A tryptophan projects from a helix of the target, a bacterial NAD-dependent dehydratase, amid methionines and phenylalanines. A 65-residue minibinder is modelled against this largely nonpolar patch. Every structure and outcome described here comes from computation, and none from experiment.

Target sequence: MTSTNHVVLGTGAIGRAIAEELINRRESVCMVNRSGKMDEAPAGVDVVASDLYDQAKVREVTRNAKVVYQSAQPKYSEWAQKFPALQKSIIDGLTDSKAKLVIVENMYMYGDTNGTPLTENMPYNAHTRKGKVRGEISTAAFEAHRAGKVRVAAGRGSDFFGAWGLPTAVMGERTFYPMLEGKAAQLIGNVDIPHTHTYIPDFGKALVILGERDEADGQTWHVPNDMPRITQREMVAIIAEEMGVEPKLSSMGKLMMWMGGFFIPEAKEVVEMMYEFEKPFIVDSTKFESTFNMNATPMREAIKRTVAWYKSHPLKYR

Starting binder: MTMREALIEMIKPENLTPENEEILIDQFEDFVKKHGDKEAKKVLSKLFKEFEENKRTKKLKRFLN

Predicted structure:
């Protein structure tokens, strides 16, 4: 089987960022998805086909791993049906393994904090279906850790941006591609309130740090973010400056997202999450930053690199 | 009447900004391209029914408040 020390479950943007950071550190890594195929896979990384809903297959593909990174997820619309089973399969497959499980998480489990900055010690008070799923699967992982079944750490990011970002991300293809054409960025909610964004390479680096450092064990960690109080309008202004275009933007409110969801199912799933875009959404990452002495990439530099990526990857892959 | 025209008439009372209206129309036309007219008409009918249900819910909420 594989002799790699690091196994990345999932080949999305964050899984790729983890693998790329490991390569930069000269570590052996393989990535896992259902098909065993990945567009522009990182050089020197094998992509292995496996059914992650089958704990025996999980055990097989992770048998020799030192660190396993869980970045796999079902489709956004299918979380309630599939995510608990996926997480359980991964935990069960790693039970009694020597490997540490590092889980990629978002912020949904906290729910609506009414503008209070998010800290890791806050309760899981989500009112939303997706937030409850996130709280459930995180709780299950840390119960397994406390039971001695597997070592666990979790890294939590906010809405992310950067290379290979999700098609449905706010700071993604619906922002960068229209702006490159001199058209309006397609934003969500109130563009003039704070909203923390996570730079994808910083997310990847933070998750690798959680894998290598024993101090991370048994805890949840907000990954570093630059300018956590930036507004969407301010971020678009920096993007526009980098591109040399006018900072045009349009914002989609709750009604528009609901109507659009009949044509784009993922948009409908965002409707319950609109509280994050209608109230200040600020992530406190000082615990990570002080413990591991890591700061986020400066926002202007992160945006510069992201613009370069979108320029080199036009929408002909659709 | 085209499906595009039907959508525009349906959402007109909501007074969307020109930019938001354009986005919604583009999303709809992309859906028609991918799934065909028959599926698009089904979705448009469903949107209309749920849109009317939401208006009744808002009306009742305002009455009770």
């Amino acid at each position: 089987m594989t002799s790699t020390n690091h196994v990345v479950l999932g080949t999305g943007a964050i899984g790729r960022a983890i693998a790329e950071e490991l390569i930069n550190r000269r570590e052996s890594v393989c990535m896992v998805n259902r098909s065993g195929k990945m567009d522009e896979a990182p050089a020197g990384v094998d992509v292995v086909a496996s059914d992650l809903y089958d704990q025996a297959k999980v055990r097989e593909v992770t048998r020799n791993a030192k660190v396993v990174y869980q970045s796999a997820q079902p489709k956004y619309s299918e979380w309630a049906q599939k995510f608990p089973a996926l997480q359980k399969s991964i935990i069960d497959g790693l039970t009694d393994s020597k490997a540490k499980l590092v889980i990629v998480e978002n912020m949904y489990m906290y729910g609506d904090t009414n503008g209070t900055p998010l800290t890791e010690n806050m309760p899981y008070n989500a009112h939303t279906r997706k937030g409850k799923v996130r709280g459930e699967i995180s709780t299950a992982a840390f119960e397994a850790h406390r039971a001695g079944k597997v070592r666990v750490a979790a890294g939590r990011g906010s809405d992310f941006f950067g290379a290979w970002g999700l098609p449905t991300a706010v700071m993604g293809e619906r922002t960068f591609y229209p702006m490159l054409e001199g058209k309006a960025a397609q934003l969500i909610g109130n563009v003039d309130i704070p909203h923390t964004h996570t730079y994808i390479p910083d997310f990847g680096k933070a998750l690798v740090i959680l894998g290598e450092r024993d101090e991370a064990d048994g805890q949840t960690w907000h990954v570093p973010n630059d300018m956590p109080r930036i507004t969407q309008r301010e971020m678009v202004a920096i993007i526009a400056e980098e591109m040399g275009v006018e900072p045009k933007l349009s914002s989609m409110g709750k009604l528009m997202m609901w109507m659009g969801g009949f044509f784009i199912p993922e948009a409908k799933e965002v409707v319950e999450m609109m509280y994050e875009f209608e109230k200040p959404f600020i992530v406190d990452s000082t615990k990570f930053e002080s413990t591991f002495n890591m700061n986020a990439t400066p926002m202007r530099e992160a945006i510069k690199r992201t613009v370069a990526w979108y320029k080199s990857h036009p929408l002909k892959y659709r | 009447m085209t499906m595009r025209e039907a959508l525009i008439e349906m959402i007109k009372p909501e007074n969307l900004t020109p930019e938001n209206e354009e986005i919604l129309i583009d999303q709809f036309e992309d859906f028609v391209k991918k799934h065909g007219d028959k599926e698009a008409k089904k979705v448009l009918s469903k949107l209309f029914k749920e849109f009317e249900e939401n208006k009744r819910t808002k009306k009742l909420k305002r009455f009770l408040n």

Each step is compared with the parent sequence, the best design up to that point.

## Step 1: K46E

Binder K46, in helix 3, rests against target F262. Per the model, K46E probably enhances recognition of the target, and it joins the parent sequence. Glutamate keeps the F262 contact, while binder I11 replaces L16 against target M259. The reversed charge may suit nearby target K268, although no salt bridge from E46 appears.

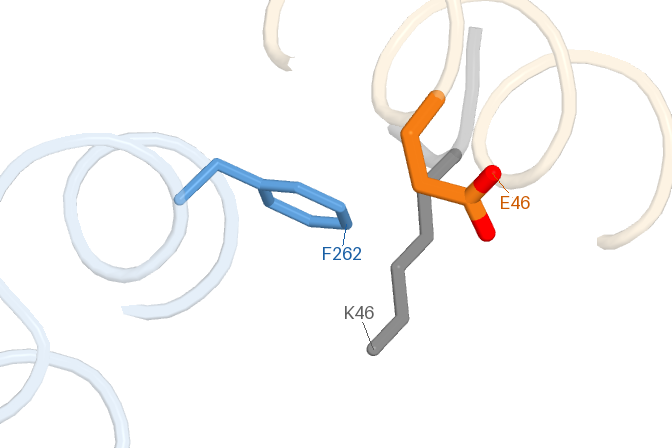
K46E beside target F262, with the old side chain gray, the new one orange and the target blue. Throughout, dashed lines are the polar contacts of just the one model drawn; only those that persist from model to model count as bonds in the text.

## Step 2: L47M

Binder L47 touches target W258, M259, F262 and F263. The predicted effect of L47M on binding is favorable, and the substitution is kept. Methionine touches only M259 and F262, and binder L16 regains M259. The flexible, unbranched side chain may fit this nonpolar surface with less strain.

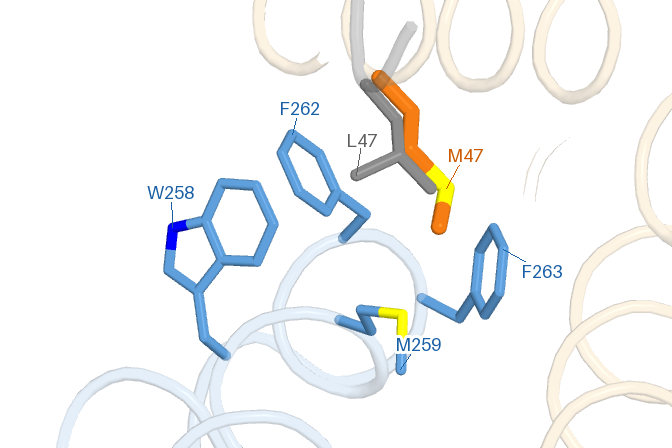
L47M with target W258, M259, F262 and F263.

## Step 3: E14D and I23M

Binder E14, in helix 1, touches target L255, and binder I23, in helix 2, lies against target Q186 and M256. Modelling suggests that with E14D and I23M the binder loses much of its affinity, so the parent sequence stands. The variant cannot be placed reliably on the target. Either the shorter acid or the reshaped nonpolar side chain could be responsible.

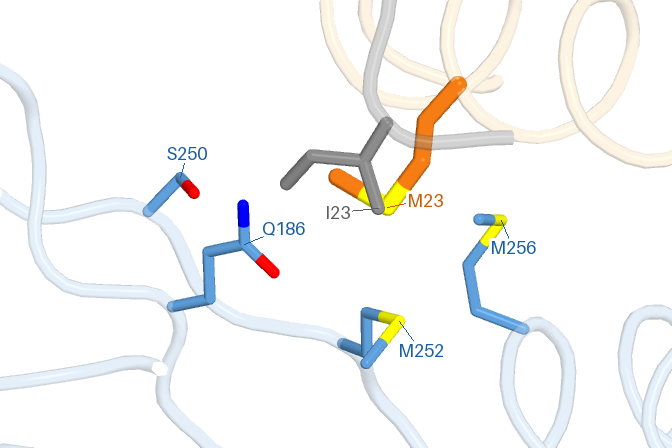
I23M with target Q186, S250, M252 and M256.

## Step 4: L16W

Binder L16 reaches from a loop to target M259. When L16W is evaluated, the computed verdict on binding is strongly unfavorable, and leucine stays. No dependable arrangement of the complex emerges. The indole ring may be too bulky for the space beside M259.

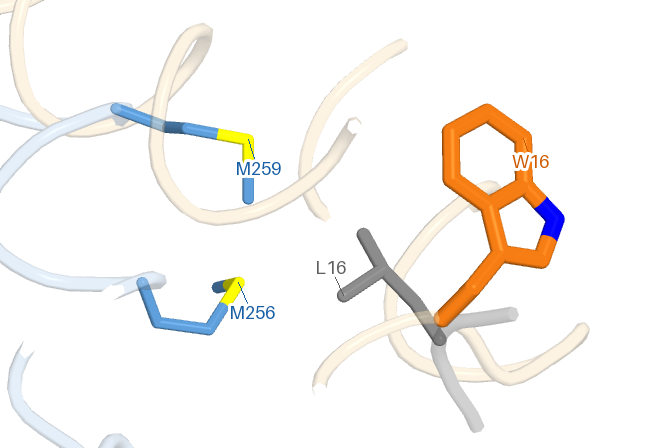
L16W laid onto the parent's pose, near target M256 and M259.

## Step 5: N20L and I23L

In helix 2, binder N20 hydrogen-bonds to the backbone of target S251 and touches M256, while binder I23 meets target Q186 and M256. Together, N20L and I23L appear to impair predicted binding severely, and both are dropped. Both leucines touch target M252, L23 keeps M256, and binder F63 and L64 gain contacts around target K254. A leucine side chain cannot replace asparagine's hydrogen bond, a plausible cost, though I23L may also contribute.

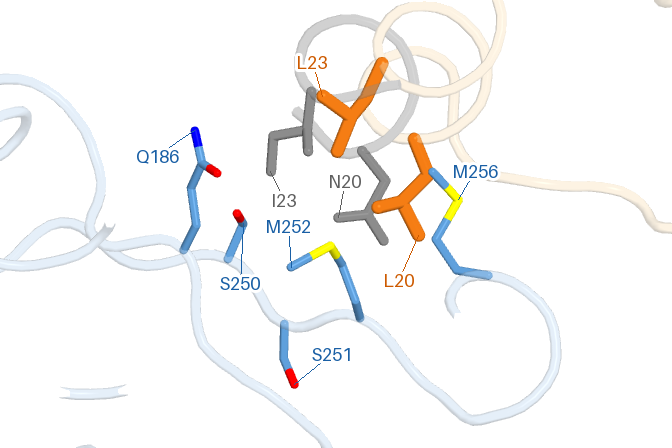
N20L and I23L with target Q186, S250, S251, M252 and M256.

## Step 6: T17S and F51K

Binder T17, in a loop, has no lasting target contact, whereas F51 in helix 3 covers target W258 and M259. With T17S and F51K, modelled binding drops, and neither is kept. S17 stays off the target, and K51 retains only W258. A charge may be poorly suited to this nonpolar patch, but an effect of serine on the loop cannot be excluded.

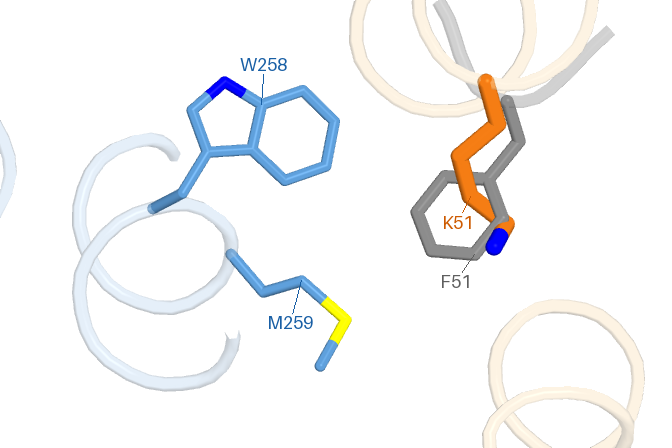
F51K with target W258 and M259.

## Step 7: V43T

Binder V43, in helix 3, sits against target F262 and F263. The model indicates that V43T probably enhances recognition, and it is carried forward. Threonine, similar in shape to valine, touches both rings. Binder L60, F63 and L64 gain contacts with target L255, V271 and K254, respectively. The binder may settle differently, but the local contacts do not explain the benefit of a hydroxyl.

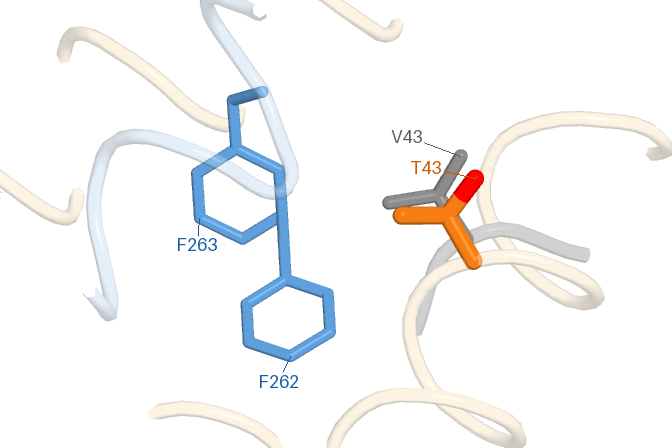
V43T with target F262 and F263.

## Step 8: F28L

Binder F28, in helix 2, meets target F263. The predicted effect of F28L on binding is strongly unfavorable, and phenylalanine stays. The model finds no trustworthy pose. Leucine is nonpolar but smaller and not flat, so the ring may be needed to enclose F263 or to support the binder's own fold.

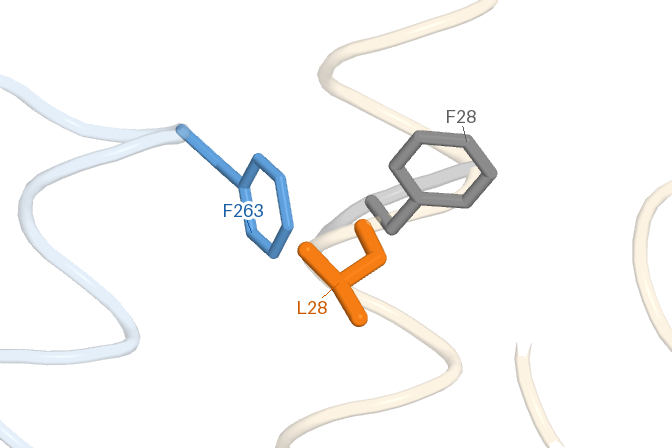
F28L laid onto the parent's pose, beside target F263.

## Step 9: M10I

Binder M10, in helix 1, makes no persistent target contact. Modelling suggests that the binder loses affinity upon M10I, which is discarded. Isoleucine also stays off the target, yet binder N20 loses hydrogen bonds to target S250 and S251, binder I23 leaves target Q186, and binder I11 gains target M259. The branched side chain may disturb internal packing and shift helix 2.

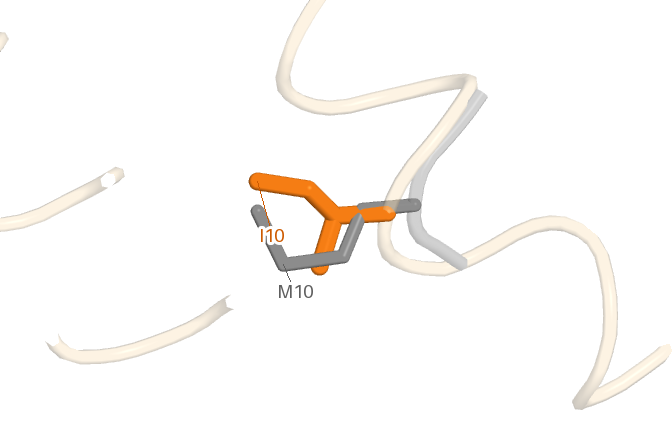
M10I, with the parent binder laid onto the new pose and no target residue close enough to draw.

## Step 10: I11L

Binder I11, also in helix 1, only grazes target M259. In the model, I11L appears to impair binding, so isoleucine remains. Leucine settles against M259 and binder L24 gains target M256, but binder L16, I23 and L44 lose target M259, M256 and F263, respectively. One closer contact seems to come at the expense of others.

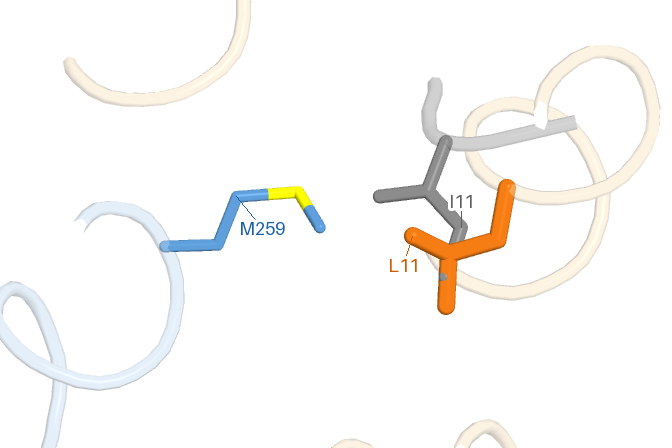
I11L with target M259.

## Step 11: Q27Y and K55G

Binder Q27, in helix 2, touches target F263 and I264, while K55 in helix 3 has no stable target partner. With Q27Y and K55G, predicted binding rises, and both enter the parent sequence. Tyrosine keeps the old contacts, adds target R174, Q186 and G260, and hydrogen-bonds to Q186. G55 stays off the target. A ring with a polar tip plausibly suits this border between nonpolar and polar surface, although neither substitution is tested alone.

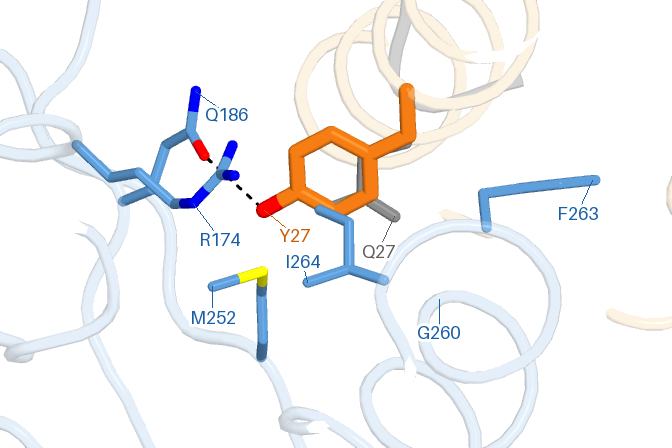
Q27Y with target R174, Q186, M252, G260, F263 and I264.

## Step 12: F28L

Binder F28 still touches target F263, now with Y27 as its neighbour. F28L is evaluated in this setting, and the computed verdict is strongly unfavorable, leaving the parent sequence unchanged. Again the binder cannot be positioned with confidence, suggesting that the adjacent tyrosine cannot stand in for the lost ring.

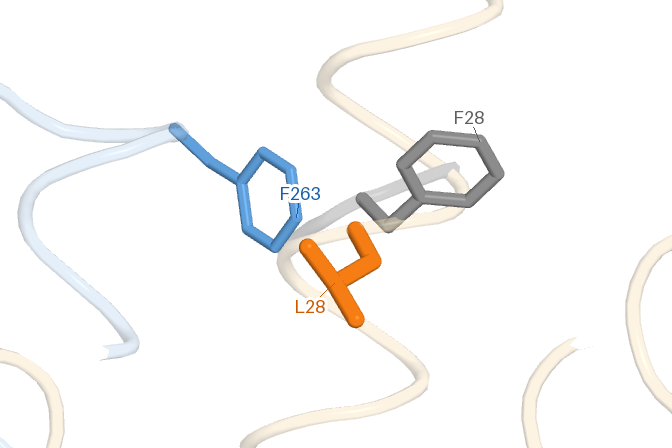
F28L superimposed on the parent's pose, with target F263.

## Step 13: F51L

Binder F51 lies against target W258 and M259. Per the model, F51L probably leaves recognition intact, and without a gain it is not adopted. Leucine keeps only W258, and binder Y27 loses its packing against target Q186. The M259 contact thus seems dispensable here, which points to the charge or to T17S as the cost in step 6.

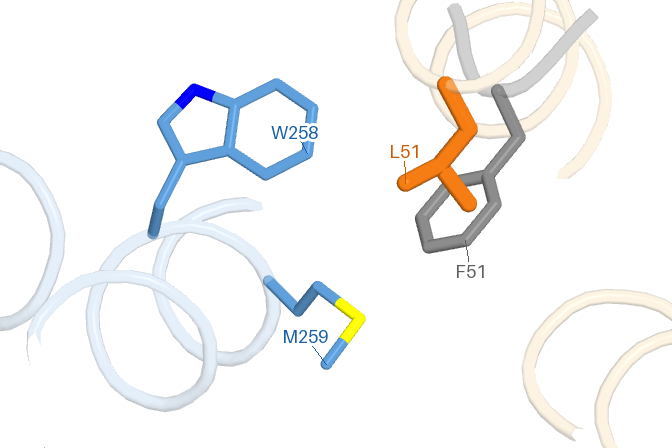
F51L with target W258 and M259.

## Step 14: N65S

The binder's terminal N65 just brushes target K254. The predicted effect of N65S on binding is about neutral, and the parent sequence is retained. Serine makes no lasting contact, so this position probably contributes little.

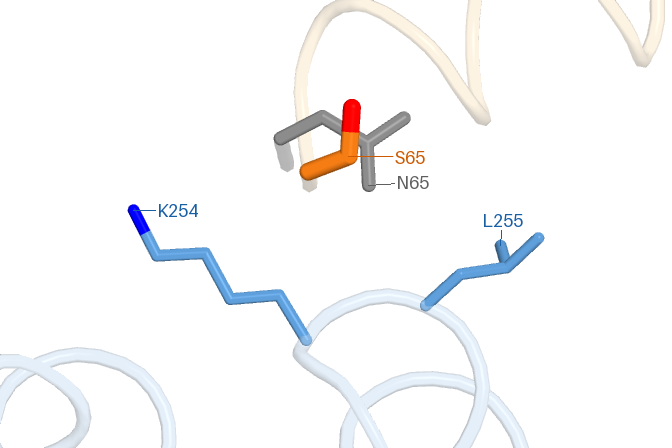
N65S with target K254 and L255.

## The resulting design

The best design carries V43T, K46E, L47M, Q27Y and K55G. It is predicted to bind far better than the start, and its interface is modelled with confidence.

Final binder: MTMREALIEMIKPENLTPENEEILIDYFEDFVKKHGDKEAKKTLSEMFKEFEENGRTKKLKRFLN

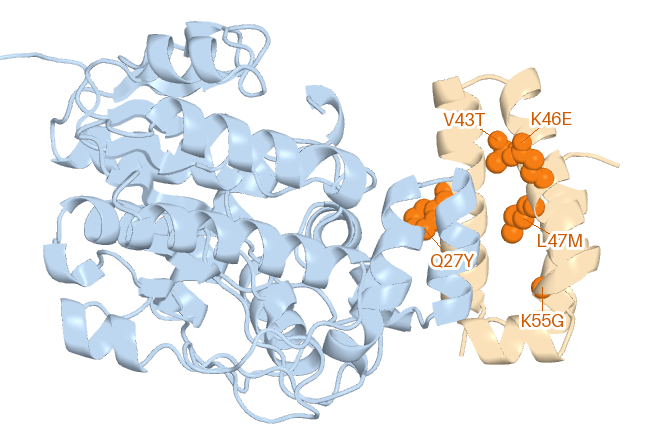
The final complex, with the target pale blue, the binder pale orange and side chains that differ from the start as orange spheres.

The predictions favor a largely nonpolar face over target W258, M259, F262 and F263. Binder L24, Y27, F28 and F31 surround F263, with phenylalanine strongly preferred to leucine at 28. Helix 3 does well with a small threonine at 43, an acid at 46, a flexible methionine at 47, and phenylalanine or leucine at 51. At the polar rim, the favored design offers hydrogen bonds from N20 to target S250 and S251, and from Y27 to target Q186.

The predictions disfavor tryptophan at binder position 16 and even the conservative M10I and I11L. Replacing E14, T17, N20 or I23, or placing a charge at 51, also calls for caution, though that evidence comes only from paired substitutions.